# Binding the tryptophan patch of RlmB

A tryptophan on a β-strand marks this site on RlmB, the 23S rRNA (guanosine(2251)-2'-O)-methyltransferase of an Acidobacteriota bacterium. Around it lie a phenylalanine, a leucine, several acidic side chains and accessible stretches of backbone.

Target sequence: MAILYGIHAVLEALKAHPERIERVCIERGRKDARVREILDLARLGRIPVSMEETSWLDRRAGGRRHQGVLCYAAEMSTFGVDEILQQAKSPGLLVVLDGIEDPQNVGAILRSAEAAGADGVFMPQRRSSGLGAAVVKASAGAASHVKVARVPNLARLFDSLKAAGFWVAGLDAAADRRIWEIDLTEPLALVLGGEGSGLGRLVKEKCDFLASLPIRGNVGSYNVSAAAGMALYEVLRQRSSRARQ

Starting minibinder, 92 residues: MEIRAYAQKEDDEIRAPVVIRDDDGTQLLRIRFRDSRFDVFLPDGTYYPDGREYSNENGDRSVRAEDNRLYVRIDDDRFRLEFDGNEVTLYR

All structures and outcomes here are computed, so statements about binding describe predicted interface quality, untested by experiment.

The binder initially lays a β-sheet over that tryptophan, Trp167, touching it with Pro17, Arg30 and Arg32. Its Arg4 and Arg21 pair with target Asp183 and Glu186, respectively. Each candidate is made from, and compared with, the best design so far, called the parent.

## The sheet over Trp167

Candidate 1 changes binder Arg30 to Glu and Arg32 to Gln, and predicted affinity falls. In the parent, both arginines rest against target Trp167, while Arg30 hydrogen-bonds to the Gly165 backbone and Arg32 forms a salt bridge with Asp208. The candidate has no reliable modelled pose. Removing positive charge and adding a carboxylate near Asp208 is a plausible cause, though the mutations cannot be judged separately.

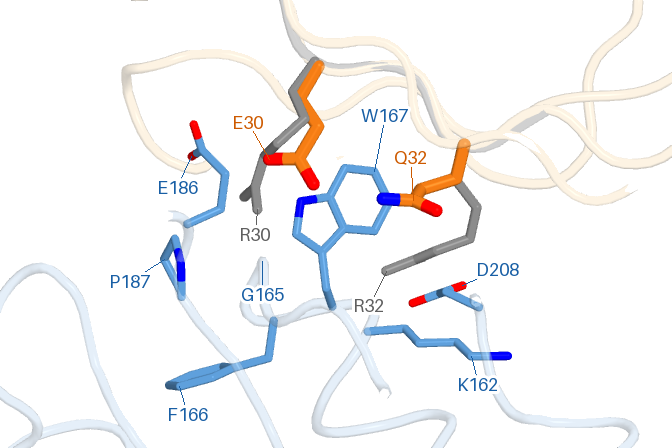
Binder Arg30 to Glu and Arg32 to Gln are laid onto the parent's pose, with old side chains gray, new ones orange and target residues, including Trp167 and Asp208, blue. In every panel, a dashed line is a polar contact in that particular model; the discussion ignores those that don't recur across predictions.

Candidate 2, with binder Asp11 to Tyr and Val18 to Thr, also lowers predicted affinity. Asp11, in a loop, only grazes target Arg201, and Val18, on strand 2, only grazes Trp167. Such marginal contacts do not explain why the binder can no longer be placed with confidence.

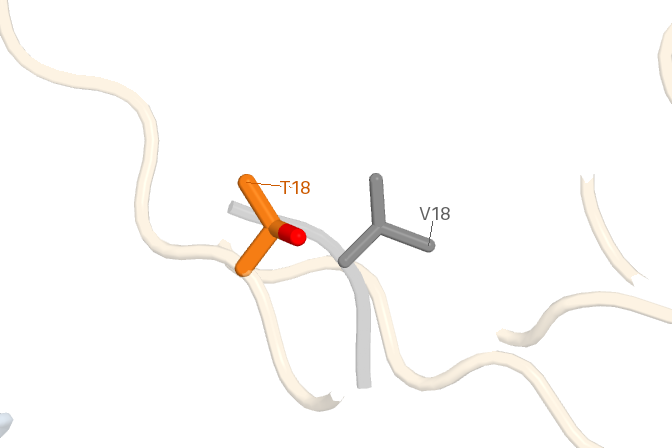
Binder Val18 to Thr is shown, with no target residue close enough to draw.

With binder Glu10 to Ile and Arg30 to Tyr, candidate 3 sees predicted affinity rise. Ile10 lies against target Leu210 as the glutamate did, but offers it a nonpolar partner. Tyr30 keeps the packing against target Gly165 and Trp167, adds Lys162, and trades the Gly165 backbone hydrogen bond for one to Asp208. Elsewhere, binder Arg4 gains a salt bridge to Glu186 and binder Tyr6 reaches Trp167. Either mutation could supply the benefit, and both pass into the new parent.

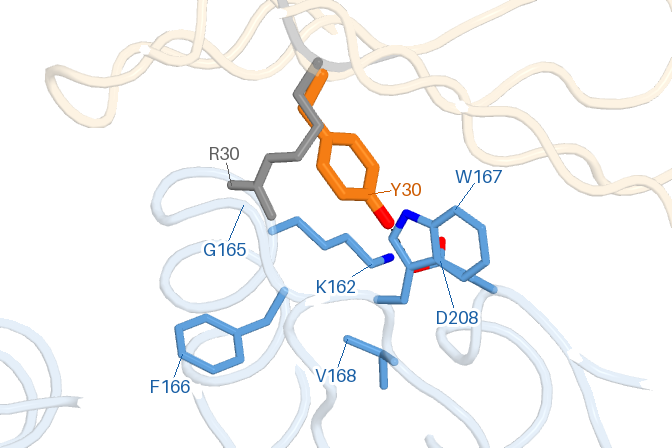
Binder Arg30 to Tyr appears among target Lys162, Gly165, Trp167 and Asp208, with the old binder laid onto the new pose.

## Strands 2 and 3 and an outlying loop

Candidate 4 takes binder Arg15 to Trp and Val19 to Met. Predicted affinity falls sharply. The parent's Arg15 hydrogen-bonds to the target backbone at Lys204 and Cys207, and its Val19 now sits against Trp167. An indole cannot reproduce arginine's spread of hydrogen-bond donors, and the longer methionine may crowd Trp167. Either could explain the lack of a dependable pose.

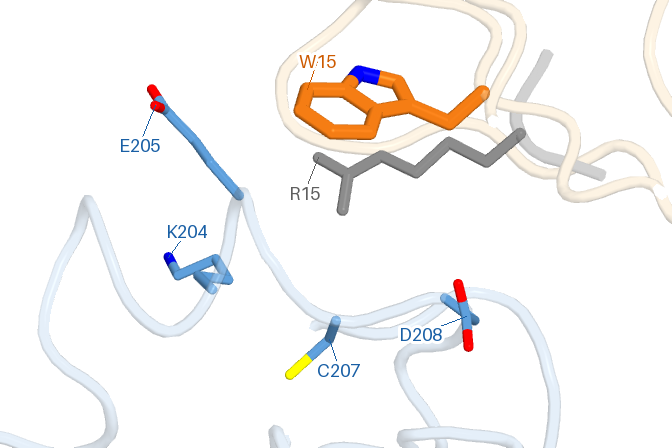
Binder Arg15 to Trp is shown beside target Lys204, Glu205, Cys207 and Asp208.

Changing binder Arg21 to Glu and Arg32 to Leu in candidate 5 brings a large fall in predicted affinity. Arg21 forms a salt bridge with target Glu186, which a glutamate would probably repel. In this parent, Arg32 hydrogen-bonds to the target's Glu205 backbone while sitting near the like-charged Lys162. Leucine would relieve that repulsion but forfeit the bond. No convincing complex emerges to show which effect dominates.

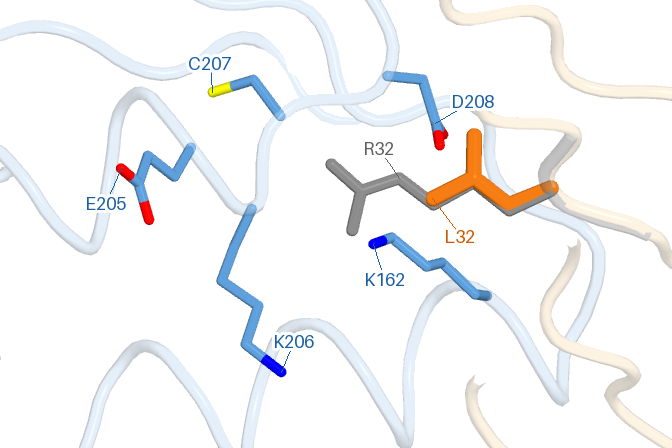
Binder Arg32 to Leu is laid onto the parent's pose near target Lys162, Glu205 and Asp208.

Candidate 6 carries only binder Gly51 to Ala, and its predicted affinity drops. Neither residue makes steady contact with the target from this loop, yet binder Gln8 loses its packing against Arg177, and binder Arg15 its bond to the Cys207 backbone. The effect seems indirect, perhaps because the loop prefers a conformation that glycine adopts more easily.

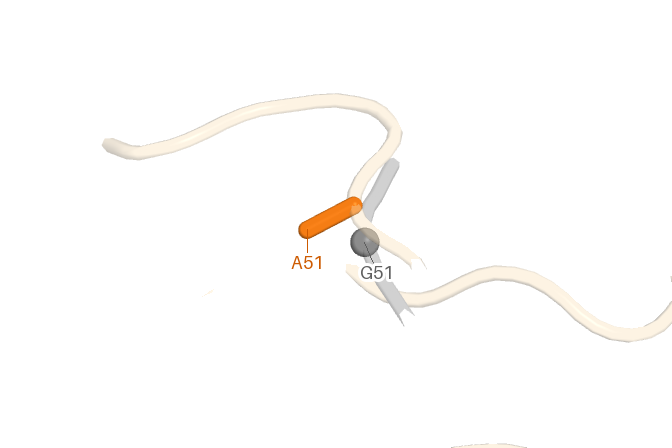
Binder Gly51 to Ala appears without any target residue in drawing range.

## Strand 1 and the wider sheet

In candidate 7, binder Arg4 to Trp and Pro17 to Ala send predicted affinity steeply down. The parent's Arg4 bridges target Asp183 and Glu186, while its Pro17 rests against Asp208. Tryptophan cannot replace the charge pairing, and alanine offers less packing surface. The candidate's placement is uncertain, so both explanations remain inferences.

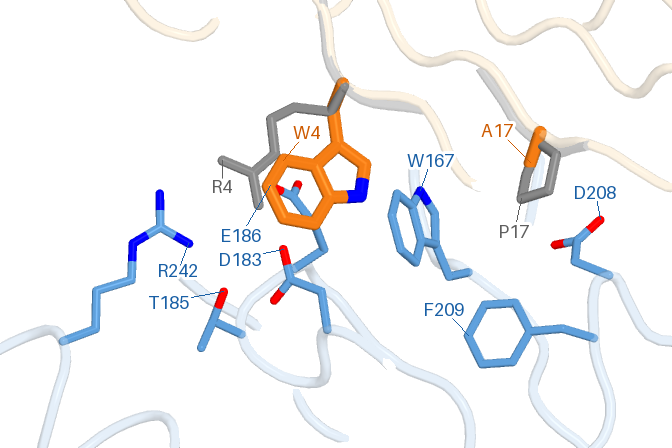
Binder Arg4 to Trp and Pro17 to Ala are laid onto the parent's pose near target Trp167, Asp183, Glu186 and Asp208.

Candidate 8 combines binder Ile10 to Val with Gly45 to Val, and predicted affinity falls far below the parent's. Ile10 leans on target Leu210, whereas Gly45, on strand 5, only brushes Ala163. A shorter side chain at 10 may reach the leucine less well, and a branched one at 45 may disturb the sheet. Without a trustworthy pose, the cause stays open.

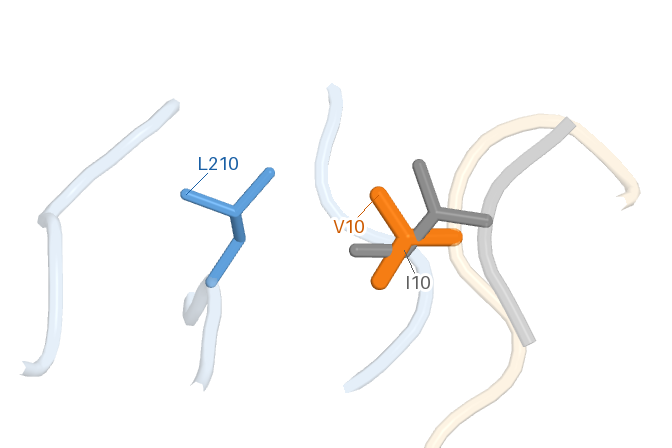
Binder Ile10 to Val is shown with target Leu210.

Binder Gln8 to Val and Tyr30 to His make candidate 9, whose predicted affinity drops heavily. Gln8 lies against target Arg177 and Phe209 and hydrogen-bonds to the Leu210 backbone, which valine's side chain cannot do. Histidine keeps a ring at 30 but may be too short to both cover Trp167 and reach Asp208. The modelled binder finds no clear position.

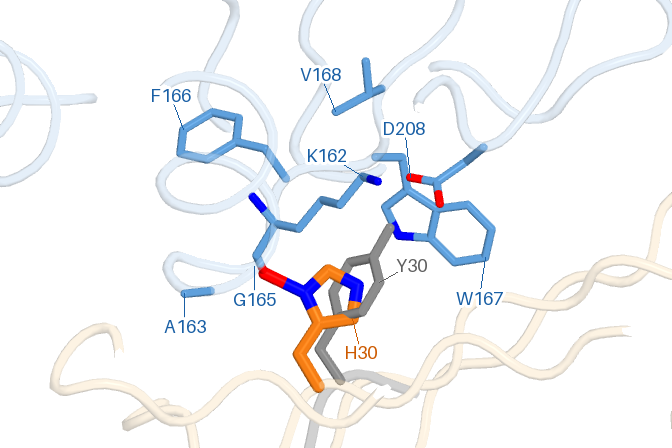
Binder Tyr30 to His is shown among target Lys162, Gly165, Trp167 and Asp208.

## The rim, from Asp159 to Glu186

Candidate 10 changes binder Phe41 to Trp, and predicted affinity rises. From strand 4, phenylalanine lies against the target helix at Asp159, Lys162 and Ala163. Tryptophan preserves that packing and adds a hydrogen bond to Asp159, while binder Tyr30 gains one to the Phe166 backbone. The gain belongs to this mutation alone, probably because the indole supplies both a broad face and an NH donor. This becomes the parent.

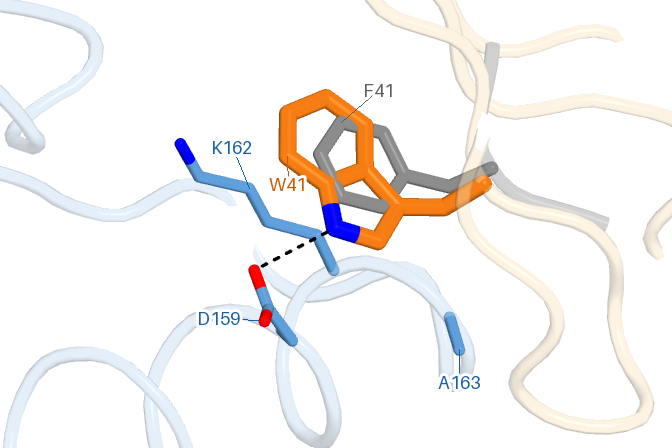
Binder Phe41 to Trp is shown beside target Asp159, Lys162 and Ala163.

Candidate 11 pairs binder Pro43 to Ala with Gly51 to Ala, and predicted affinity declines. Position 43 skims target Ala163 before and after, and position 51 still has no steady contact. Farther off, binder Arg4 loses its salt bridges to Asp183 and Glu186, although the binder's Tyr6 and Gln8 gain packing. Since Gly51 to Ala is unfavorable alone, the proline mutation need not be responsible.

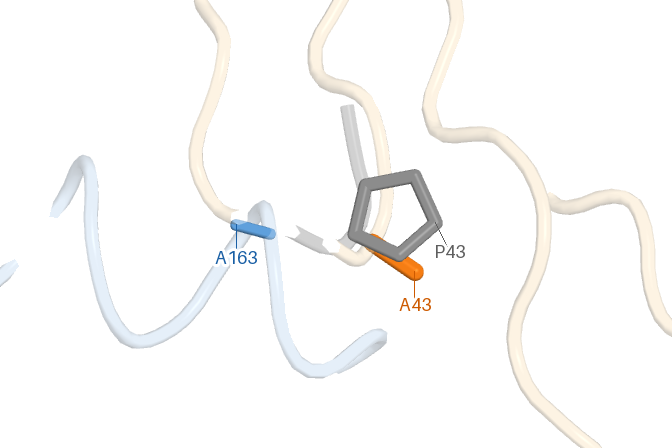
Binder Pro43 to Ala appears with target Ala163.

For candidate 12, binder Ile10 to Val and Arg21 to Glu, the fall in predicted affinity is large. The mutations shorten the side chain against target Leu210 and reverse the charge facing Glu186, leaving no reliable pose. Each has appeared in another strongly disfavored pair, which casts suspicion on both without isolating either.

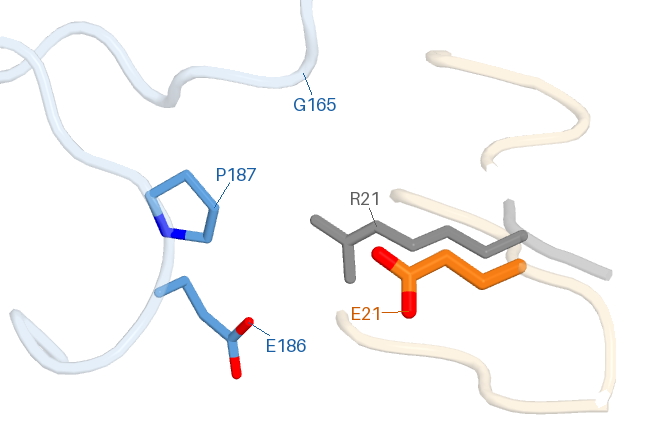
Binder Arg21 to Glu is shown near target Gly165, Glu186 and Pro187.

Candidate 13 changes binder Gln27 to Ala, leaving predicted affinity about level. The loop glutamine hydrogen-bonds to the target backbone at Lys162, Ala163 and Gly165, whereas alanine makes no lasting contact. The pose shifts: binder Arg4 loses Glu186, while the binder's Ala7 backbone bonds to Arg177 and its Gln8 to Asp176. These new contacts may offset the losses. The parent keeps Gln27.

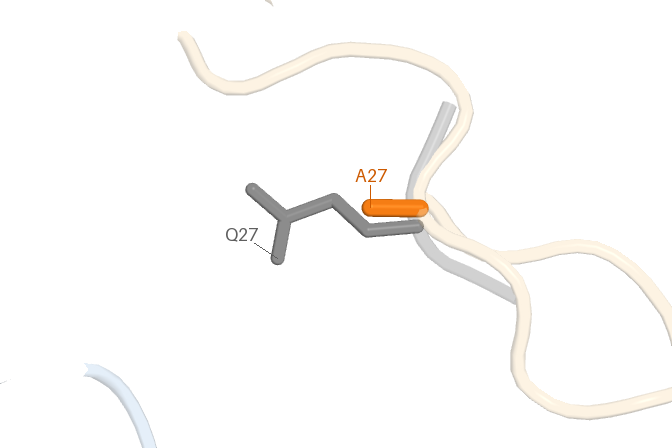
Binder Gln27 to Ala is shown with the old binder laid onto the new pose and no target residue near enough to draw.

## The loop around Arg177 and Asp183

Binder Ala7 to Ser, the sole mutation in candidate 14, reduces predicted affinity. Both residues make only glancing contact with target Arg177, so the contacts leave this result unexplained.

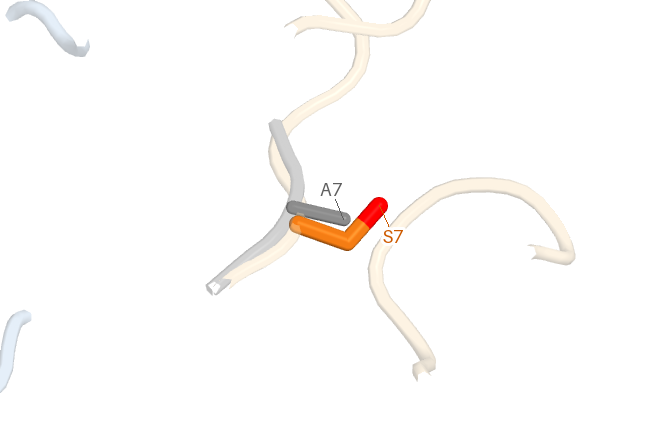
Binder Ala7 to Ser appears with no target residue close enough to include.

Candidate 15 introduces binder Tyr6 to Arg and Asp39 to Ser, and predicted affinity rises sharply. Tyr6 lies against target Trp167, Ile182 and Phe209 and hydrogen-bonds to Arg177. Arginine gives up the Ile182 and Arg177 contacts but keeps both aromatic partners and adds a salt bridge to Asp183. Its long, charged side chain seems well suited to rings bordered by an acid. Position 39 has no steady target contact in either form, but losing its negative charge may contribute too. Both mutations are kept.

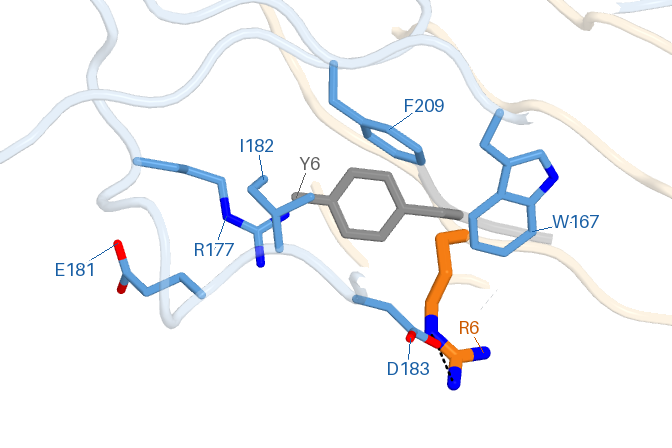
Binder Tyr6 to Arg is shown among target Trp167, Arg177, Asp183 and Phe209.

## The whole interface

Candidate 15 is the best design overall, with a confidently modelled interface and predicted affinity far above the start. It carries Tyr6 to Arg, Glu10 to Ile, Arg30 to Tyr, Asp39 to Ser and Phe41 to Trp.

Final sequence: MEIRARAQKIDDEIRAPVVIRDDDGTQLLYIRFRDSRFSVWLPDGTYYPDGREYSNENGDRSVRAEDNRLYVRIDDDRFRLEFDGNEVTLYR

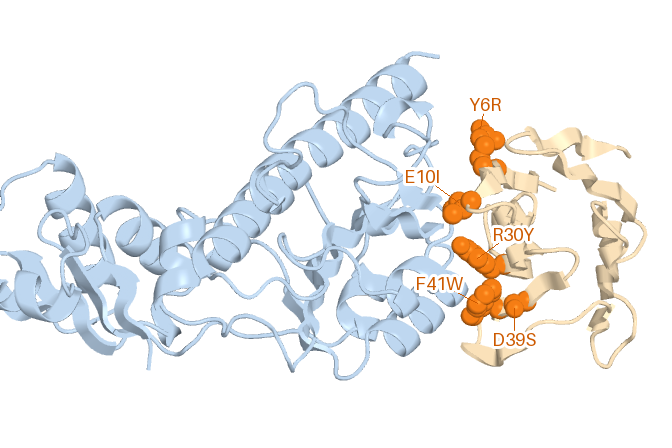
The final complex shows the target in pale blue and the binder in pale orange, with side chains that differ from the start as orange spheres.

The predictions favor a binder that covers target Trp167, here with Arg6, Pro17, Val19 and Tyr30, and meets Leu210 with a nonpolar side chain such as Ile10. At binder positions 30 and 41, they favor aromatics that also donate hydrogen bonds: tyrosine toward Asp208 and tryptophan toward Asp159. Arginines at 4, 6 and 21 complement the target's Asp183 and Glu186, while binder Gln8, Arg15 and Arg32 bond to its backbone, with Arg32 also pairing with Asp208. Binder Gln27 appears replaceable.

The predictions disfavor acids facing the target's acids, hydrophobic replacements for the arginines at 4, 15 and 32, and shorter side chains at 8, 10, 17 and 30, although all of this evidence comes from paired mutations. Binder Gly51 to Ala and Ala7 to Ser each lower predicted affinity alone, so even positions with little target contact deserve care.